# An antibody Fv against a sigma-70 ECF-like helix-turn-helix domain

The binder covers a mostly helical surface where arginines and lysine lie beside exposed hydrophobic side chains. This surface belongs to an RNA polymerase sigma-70 ECF-like HTH domain-containing protein from the Bacteroidota/Chlorobiota group.

Target: MTLEEALAQPSARLELLLDLDEALNRLGELDERLVQVVEYHFFAGLSQQEIADKLGVSVRTVRRDWIKAKAWLTRELRAYDPDPPNR

Starting Fv: VH: EVQLVQSGAEVKKPGASVKVSCKASGYTFTDYDIYWVRQAPGQGLEWIGEIDPESGETNFNEKFKSRATLTVDTSTSTAYLELSSLRSEDTAVYYCARQDVDHYWGQGTLVTVSS VL: DIQMTQSPSSLSASVGDRVTITCKASQNVISGYAWFQQKPGKAPKGLIYSTDFLVSGVPSRFSGSGSGTDFTLTISSLQPEDFATYYCQQDSDDSDTFGQGTKVEIK

Predicted complex (target, then binder):
């Protein structure tokens, strides 16, 4: 199960959400806009165009930011990857 | 494993068109944009444009916008670049690539434009 | 369009040297930068994404840094397999732009 699939589940576990919050804090130290894209997408339910409008960037930029954030979070939150690289 | 396999080399005359294919495998084709880059002999990389396979939306380098067409066929997981009104300056290796953090690239397609 | 100026165009270095390649954008870059390595006859390979994030499997001697208009790729201790051409790329607007490349040659 991918990170996106895990977070989309109606019954997402509290432990996952707390781990995600901690990971987002660390990501924010590196790139605040990536965090904003994740938060608007998952927690505010905004479309990519709505996120682009709020951040003052193109929808293309939001799409690329999402891919970067997802890749970083997937490595940081190895518990959601069914086959993590360093087991 | 992610693979992008491109069509074979082409030889064209000035004024013709060329269509290069890029067949993707090993991932969900509609999840990632495909972009195209060319490299003339002994020169650097030049971005041509990109396409979102899910929506069909495209963005182009202005230099190519009037002559380049990007399309996809989601049933075969294949992206296409068509470049029209070819000139000798269009002689290059044409690459497709998946827009992601890992940037998986096709093997390249040499297009030679000569009289 | 954002213009990307990469420097130097080429350099000669010895194994073990610290190598620095810079890339300047004509305007602020919002999304950050990528860096690619290309060896003769091969497709480019990603090294760095989002300015300073290392692509999986790339050795830790590669690092990226910068902000605004100035971005840098550093190889902390050059290895024999690092002799290649390096390109920066930006993706902060509706288009991508590559730098013109930096050829790293053995001294």
């Amino acid at each position: 199960m991918t990170l996106e699939e895990a977070l989309a589940q109606p019954s997402a576990r509290l432990e996952l959400l707390l781990d995600l919050d901690e990971a987002l804090n660390r990501l924010g130290e590196l790139d605040e806009r990536l965090v904003q894209v994740v938060e608007y997408h998952f927690f505010a339910g905004l479309s990519q165009q709505e996120i682009a409008d709020k951040l003052g960037v193109s929808v293309r930029t939001v799409r690329r930011d999402w891919i970067k954030a997802k890749a970083w979070l997937t490595r940081e939150l190895r518990a959601y990857d069914p086959d993590p690289p360093n087991r | 494993e992610v693979q992008l396999v491109q069509s074979g080399a082409e030889v064209k005359k000035p004024g013709a068109s060329v269509k290069v294919s890029c067949k993707a495998s090993g991932y969900t084709f509609t999840d990632y944009d495909i972009y195209w880059v060319r490299q003339a002999p002994g020169q650097g990389l030049e971005w041509i444009g990109e396409i979102d396979p899910e929506s069909g939306e495209t963005n182009f380098n202005e230099k190519f916008k009037s002559r380049a067409t990007l399309t996809v066929d989601t049933s075969t997981s294949t992206a296409y670049l068509e470049l029209s009104s070819l000139r000798s300056e269009d002689t290059a290796v044409y690459y497709c690539a998946r827009q992601d953090v890992d940037h998986y690239w096709g093997q390249g397609t040499l297009v030679t434009v000569s009289s | 369009d954002i213009q990307m100026t990469q420097s130097p165009s080429s350099l000669s270095a010895s194994v073990g040297d610290r190598v620095t390649i810079t890339c300047k954008a004509s305007q602020n870059v919002i999304s950050g930068y990528a860096w690619f390595q290309q060896k003769p006859g091969k497709a480019p390979k990603g090294l760095i994404y989002s300015t300073d994030f290392l692509v999986s499997g790339v050795p830790s001697r590669f690092s990226g840094s910068g902000s605004g208009t100035d971005f840098t790729l550093t190889i902390s201790s050059l290895q024999p397999e690092d002799f290649a051409t390096y390109y920066c790329q930006q993706d902060s607007d509706d288009s991508d732009t590559f730098g013109q490349g930096t050829k790293v040659e053995i001294k």

The structures and binding effects described here are a model's predictions, presumably reasonable, and none has been measured. H: and L: mark the binder's heavy and light chains, each numbered sequentially, and target residues have no prefix. Each candidate is built on and compared with the template, the best design so far.

## 1. H:D33K/L:S31Y

This pair is predicted to weaken binding severely. In the template, H:D33 in CDR-H1 forms a salt bridge with R63, and L:S31 in CDR-L1 hydrogen-bonds to R33. The candidate cannot be placed reliably on the target. Lysine may repel R63, or tyrosine may not fit.

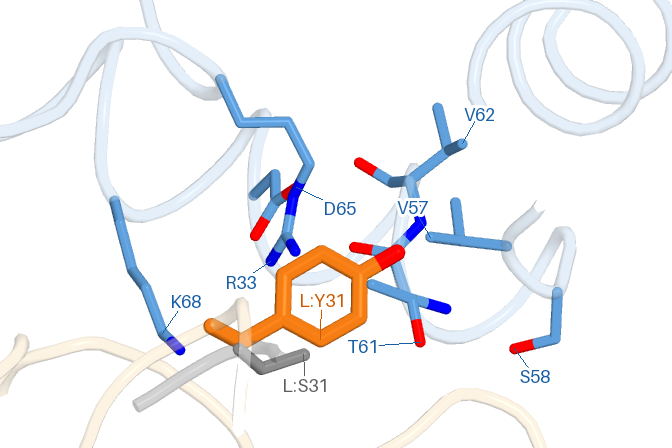
L:S31Y laid onto the earlier pose near R33, T61 and D65, with the old side chain gray, the new one orange and target residues blue. In every panel, a dashed line is a polar contact in that particular model; a bond that most other predictions lack is treated as absent in the text.

## 2. L:S50P/L:F53I

Together, these CDR-L2 replacements are predicted to strengthen binding. Proline rests against K68, which serine only grazed, and isoleucine trades phenylalanine's contacts with L30 and W72 for A71, W72 and R75. Compact nonpolar side chains plausibly suit this helix face. The binder shifts, adding a salt bridge from H:E57 to R63 and a hydrogen bond from L:S31 to D31. This candidate becomes the template.

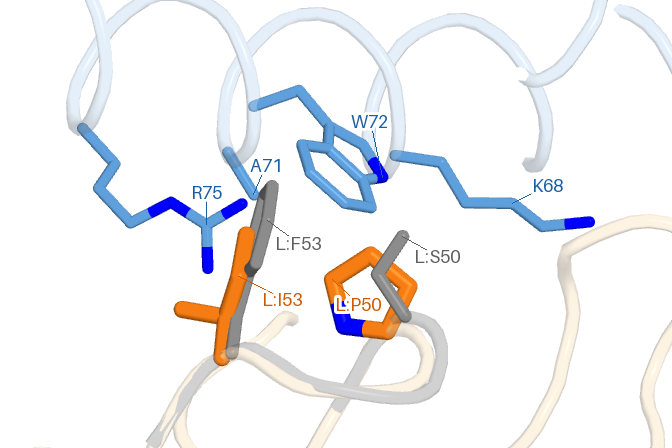
L:S50P/L:F53I beside K68, A71, W72 and R75, with the old binder laid onto the new pose.

## 3. L:Y49G/L:P50E

The prediction here is much weaker binding. Framework residue L:Y49 lies against K68, a contact glycine cannot maintain. Glutamate still touches K68, but the L:D91–K68 and H:E57–R63 salt bridges disappear. Adding an acid near the lysine apparently does not make up for the lost ring packing.

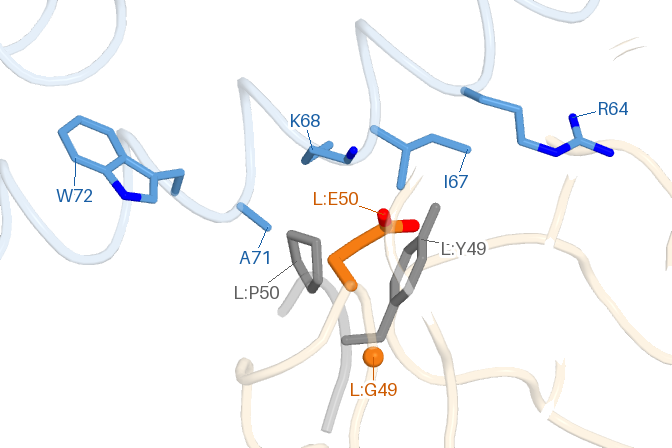
L:Y49G/L:P50E with I67, K68, A71 and W72.

## 4. H:D100E/L:P50S

These replacements are predicted to weaken binding sharply. In CDR-H3, glutamate reaches I67 and K68, where aspartate only brushed I67. Serine, however, loses proline's close fit to K68. The binder moves and gives up the H:E57–R63 and L:D52–R75 salt bridges, which may outweigh the new packing.

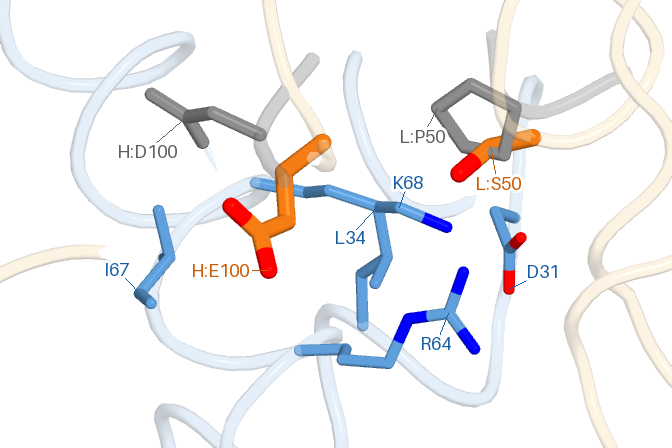
H:D100E/L:P50S near D31, I67 and K68, with the old binder laid onto the new pose.

## 5. H:V101L/L:D52Q

Binding is predicted to weaken with this pair. Leucine in CDR-H3 meets I67 and A71 more fully than valine does, and the pose shifts. Neutral glutamine in CDR-L2 cannot keep aspartate's salt bridge with R75, a plausible source of the loss.

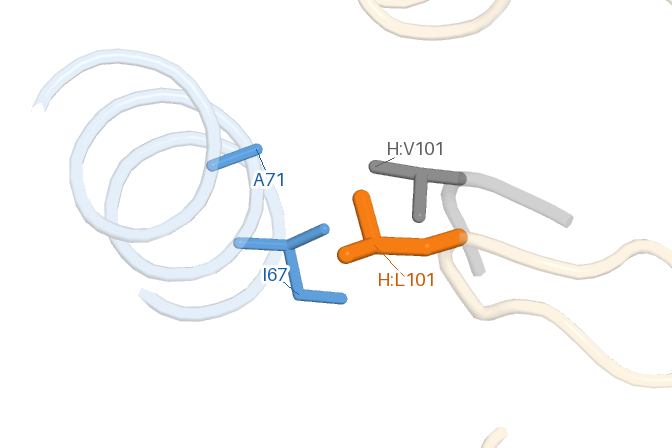
H:V101L beside I67 and A71.

## 6. H:V101M/L:G32I

This candidate is also predicted to weaken binding. Methionine settles against A71, which valine only skimmed. In CDR-L1, isoleucine lies against L34 and K68, where glycine offered almost nothing. Yet the H:E57–R63 salt bridge is lost, so the added bulk may disturb the fit elsewhere.

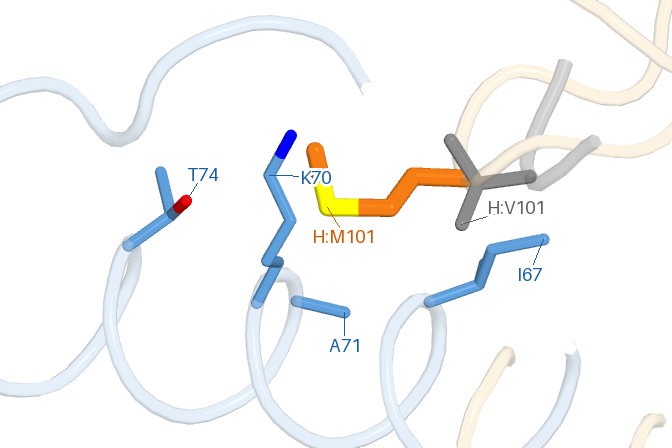
H:V101M among I67, K70, A71 and T74.

## 7. L:G32Y/L:P50S

A large weakening of binding is predicted. Tyrosine adds a hydrogen bond to D31 and packs against D31 and R33, while serine keeps only a glancing contact with K68. The binder shifts, breaking the L:S31–D31 hydrogen bond and the H:E57–R63 salt bridge. The new contacts seem to come at the expense of established ones.

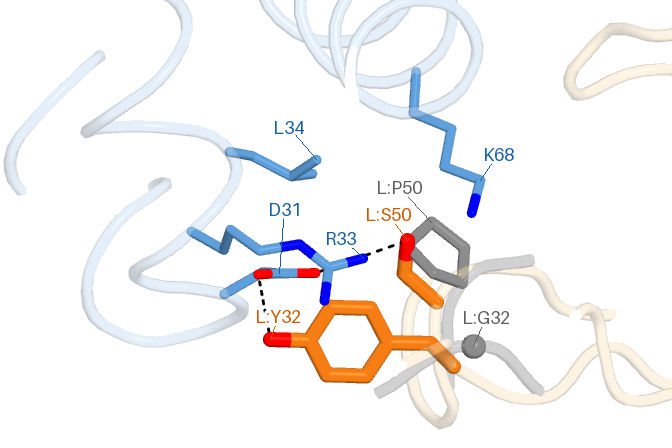
L:G32Y/L:P50S near D31, R33, L34 and K68, with the old binder laid onto the new pose.

## 8. L:P50L/L:D91A

The pair is predicted to weaken binding greatly. Leucine keeps proline's contact with K68 and also reaches L34. In CDR-L3, alanine swaps aspartate's salt bridges with R64 and K68 for a backbone hydrogen bond to R64, and the L:D52–R75 bridge goes too. Removing an acid shared by neighboring positive charges is probably costly.

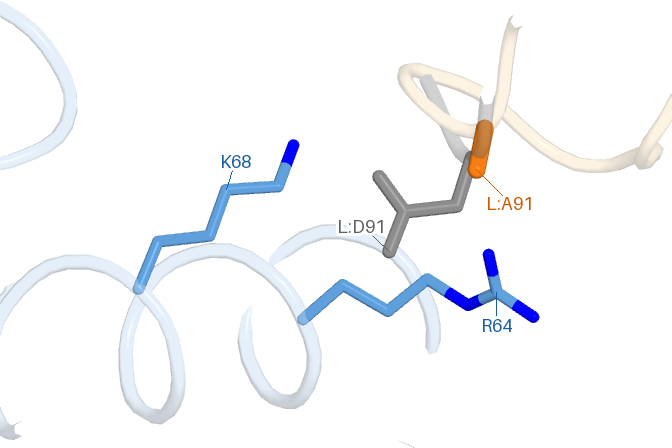
L:D91A beside R64 and K68.

## 9. H:Q99G/L:P50S

Weaker binding is predicted for this combination. Glycine removes the CDR-H3 glutamine's packing against R64, and serine turns from K68 to hydrogen-bond with D31. In the shifted pose, L:S31 bonds to R33 instead of D31, and H:E57 loses R63. Either replacement could be responsible.

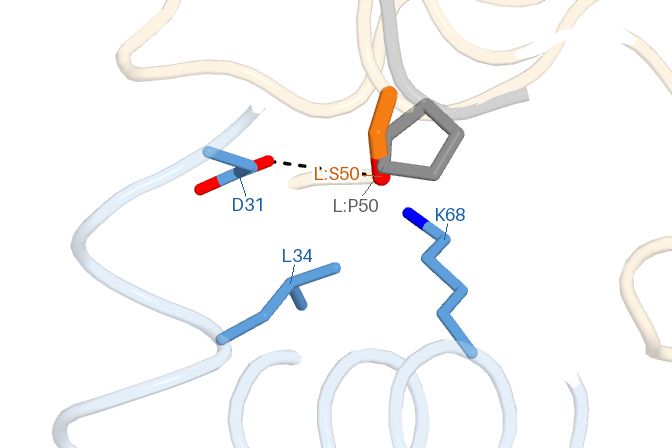
L:P50S near D31, L34 and K68, with the old binder laid onto the new pose.

## 10. L:G32Y/L:P50V

These replacements are predicted to weaken binding. Tyrosine, in place of glycine, hydrogen-bonds to D31 and R33 and also reaches L34 and K68, but the pose shifts and the L:S31–D31 and H:E57–R63 links are lost. Valine preserves proline's packing on K68. That may explain why the drop is smaller than in candidate 7, which differs only by having serine there.

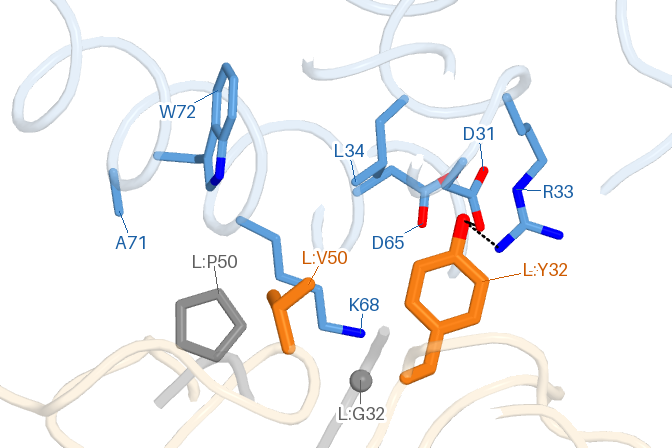
L:G32Y/L:P50V with D31, R33, L34 and K68.

## 11. L:I53P/L:D91S

This candidate is predicted to weaken binding substantially. Proline retains isoleucine's contacts with W72 and R75 but loses A71. Serine offers a backbone hydrogen bond to K68 in place of aspartate's salt bridges, and H:Q99 comes away from R64. A small polar residue seems a poor substitute for the charge, though proline may share the blame.

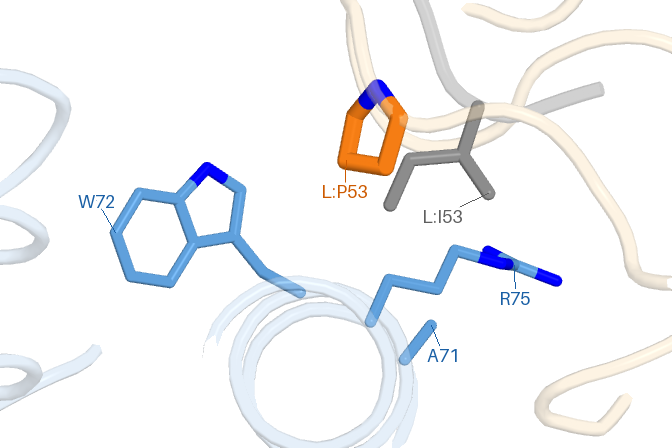
L:I53P against A71, W72 and R75.

## 12. L:Y49L/L:D91L

Binding is predicted to weaken markedly. At L:49, leucine fails to sustain tyrosine's contact with K68. At L:91, it still lies against R64 but cannot form salt bridges, and the pose shifts. K68 thus loses both aromatic cover and a countercharge, which probably accounts for much of the drop.

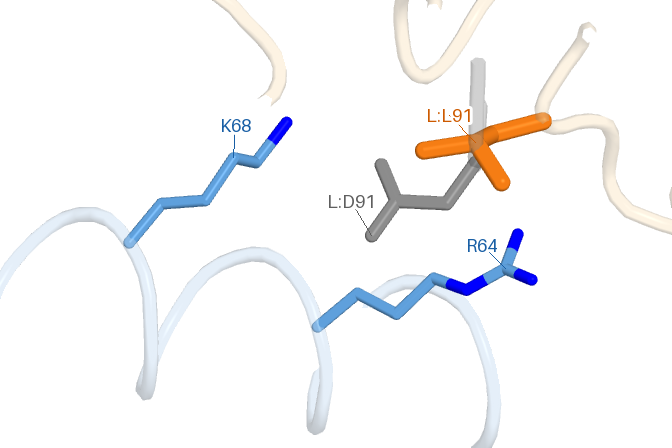
L:D91L beside R64 and K68.

## 13. H:D52Y/L:I30G

The two replacements are predicted to strengthen binding. In CDR-H2, tyrosine gives up aspartate's salt bridge with R63 but keeps the packing, perhaps affordable because H:D33 and H:E57 are available to pair with that arginine. Glycine in CDR-L1 sheds isoleucine's packing against D31, and neighboring L:S31 gains a backbone hydrogen bond to D31, possibly because the loop can settle closer. Both are carried into the new template.

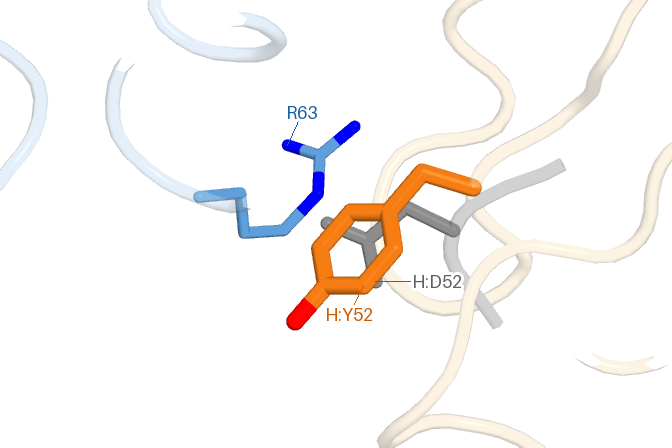
H:D52Y beside R63.

## 14. L:S31T/L:S92Y

Stronger binding is predicted for this pair. Threonine keeps serine's hydrogen bonds to D31 and extends its packing from L30 and D31 to L34, presumably through the added methyl group. In CDR-L3, tyrosine retains the backbone hydrogen bond to R33 and adds packing against it. L:P50 also reaches A71. Both replacements build on existing contacts, and the candidate becomes the template.

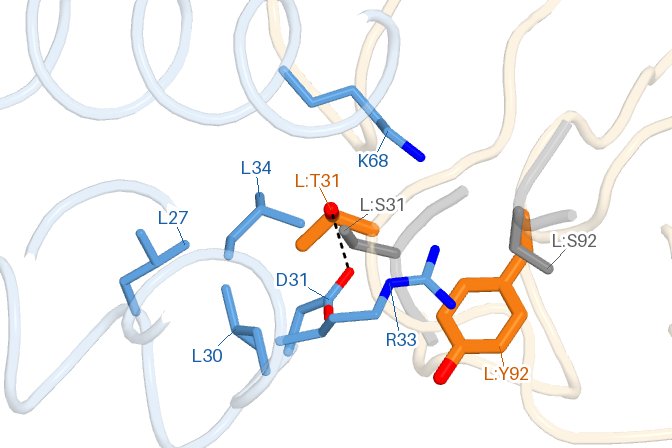
L:S31T/L:S92Y with L30, D31, R33 and L34.

## 15. L:D93E/L:D94Y

These CDR-L3 replacements are predicted to leave binding about the same. Glutamate keeps the backbone hydrogen bond to R60 and adds a salt bridge with R33. Tyrosine forfeits aspartate's hydrogen bonds to S58 and T61, and L:S95 loses its backbone bond to R60. Gains and losses may cancel, and the template stays.

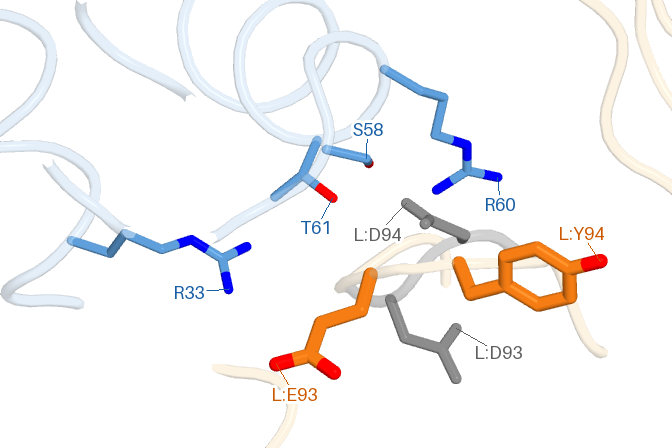
L:D93E/L:D94Y near R33, S58, R60 and T61.

## What the predictions favor

Candidate 14 is the best design overall, with predicted binding much stronger than at the start and a confidently modelled interface. It carries H:D52Y and L:I30G/L:S31T/L:S50P/L:F53I/L:S92Y.

Final Fv: VH: EVQLVQSGAEVKKPGASVKVSCKASGYTFTDYDIYWVRQAPGQGLEWIGEIYPESGETNFNEKFKSRATLTVDTSTSTAYLELSSLRSEDTAVYYCARQDVDHYWGQGTLVTVSS VL: DIQMTQSPSSLSASVGDRVTITCKASQNVGTGYAWFQQKPGKAPKGLIYPTDILVSGVPSRFSGSGSGTDFTLTISSLQPEDFATYYCQQDYDDSDTFGQGTKVEIK

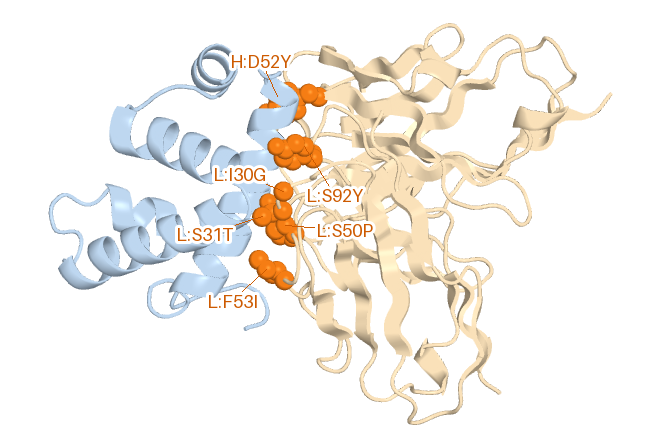
The whole final complex, with the target pale blue, the binder pale orange and side chains that differ from the start as orange spheres.

Because replacements always come in pairs, preferences at single positions are inferences. The predictions favor acids facing the target's basic helix: H:E50 and L:D96 for R60 and R64, H:D33 for R63 and R64, H:E57 for R63, L:D91 for R64 and K68, and L:D52 for R75. H:Q99 adds a hydrogen bond to R64, while the CDR-L3 backbone holds R60.

Around these charges, they favor well-fitted packing: aromatic rings at H:Y52, L:Y49 and L:Y92 against R63, K68 and R33, and compact nonpolar L:P50 and L:I53 along K68, A71, W72 and R75. Near D31, small residues fare best, with hydrogen-bonding L:T31 between glycines.

They disfavor removing the acid at L:91, the ring at L:49 or the proline at L:50, and adding bulk at L:32 or H:101. Extra local contacts tend not to help when established salt bridges and hydrogen bonds are lost elsewhere.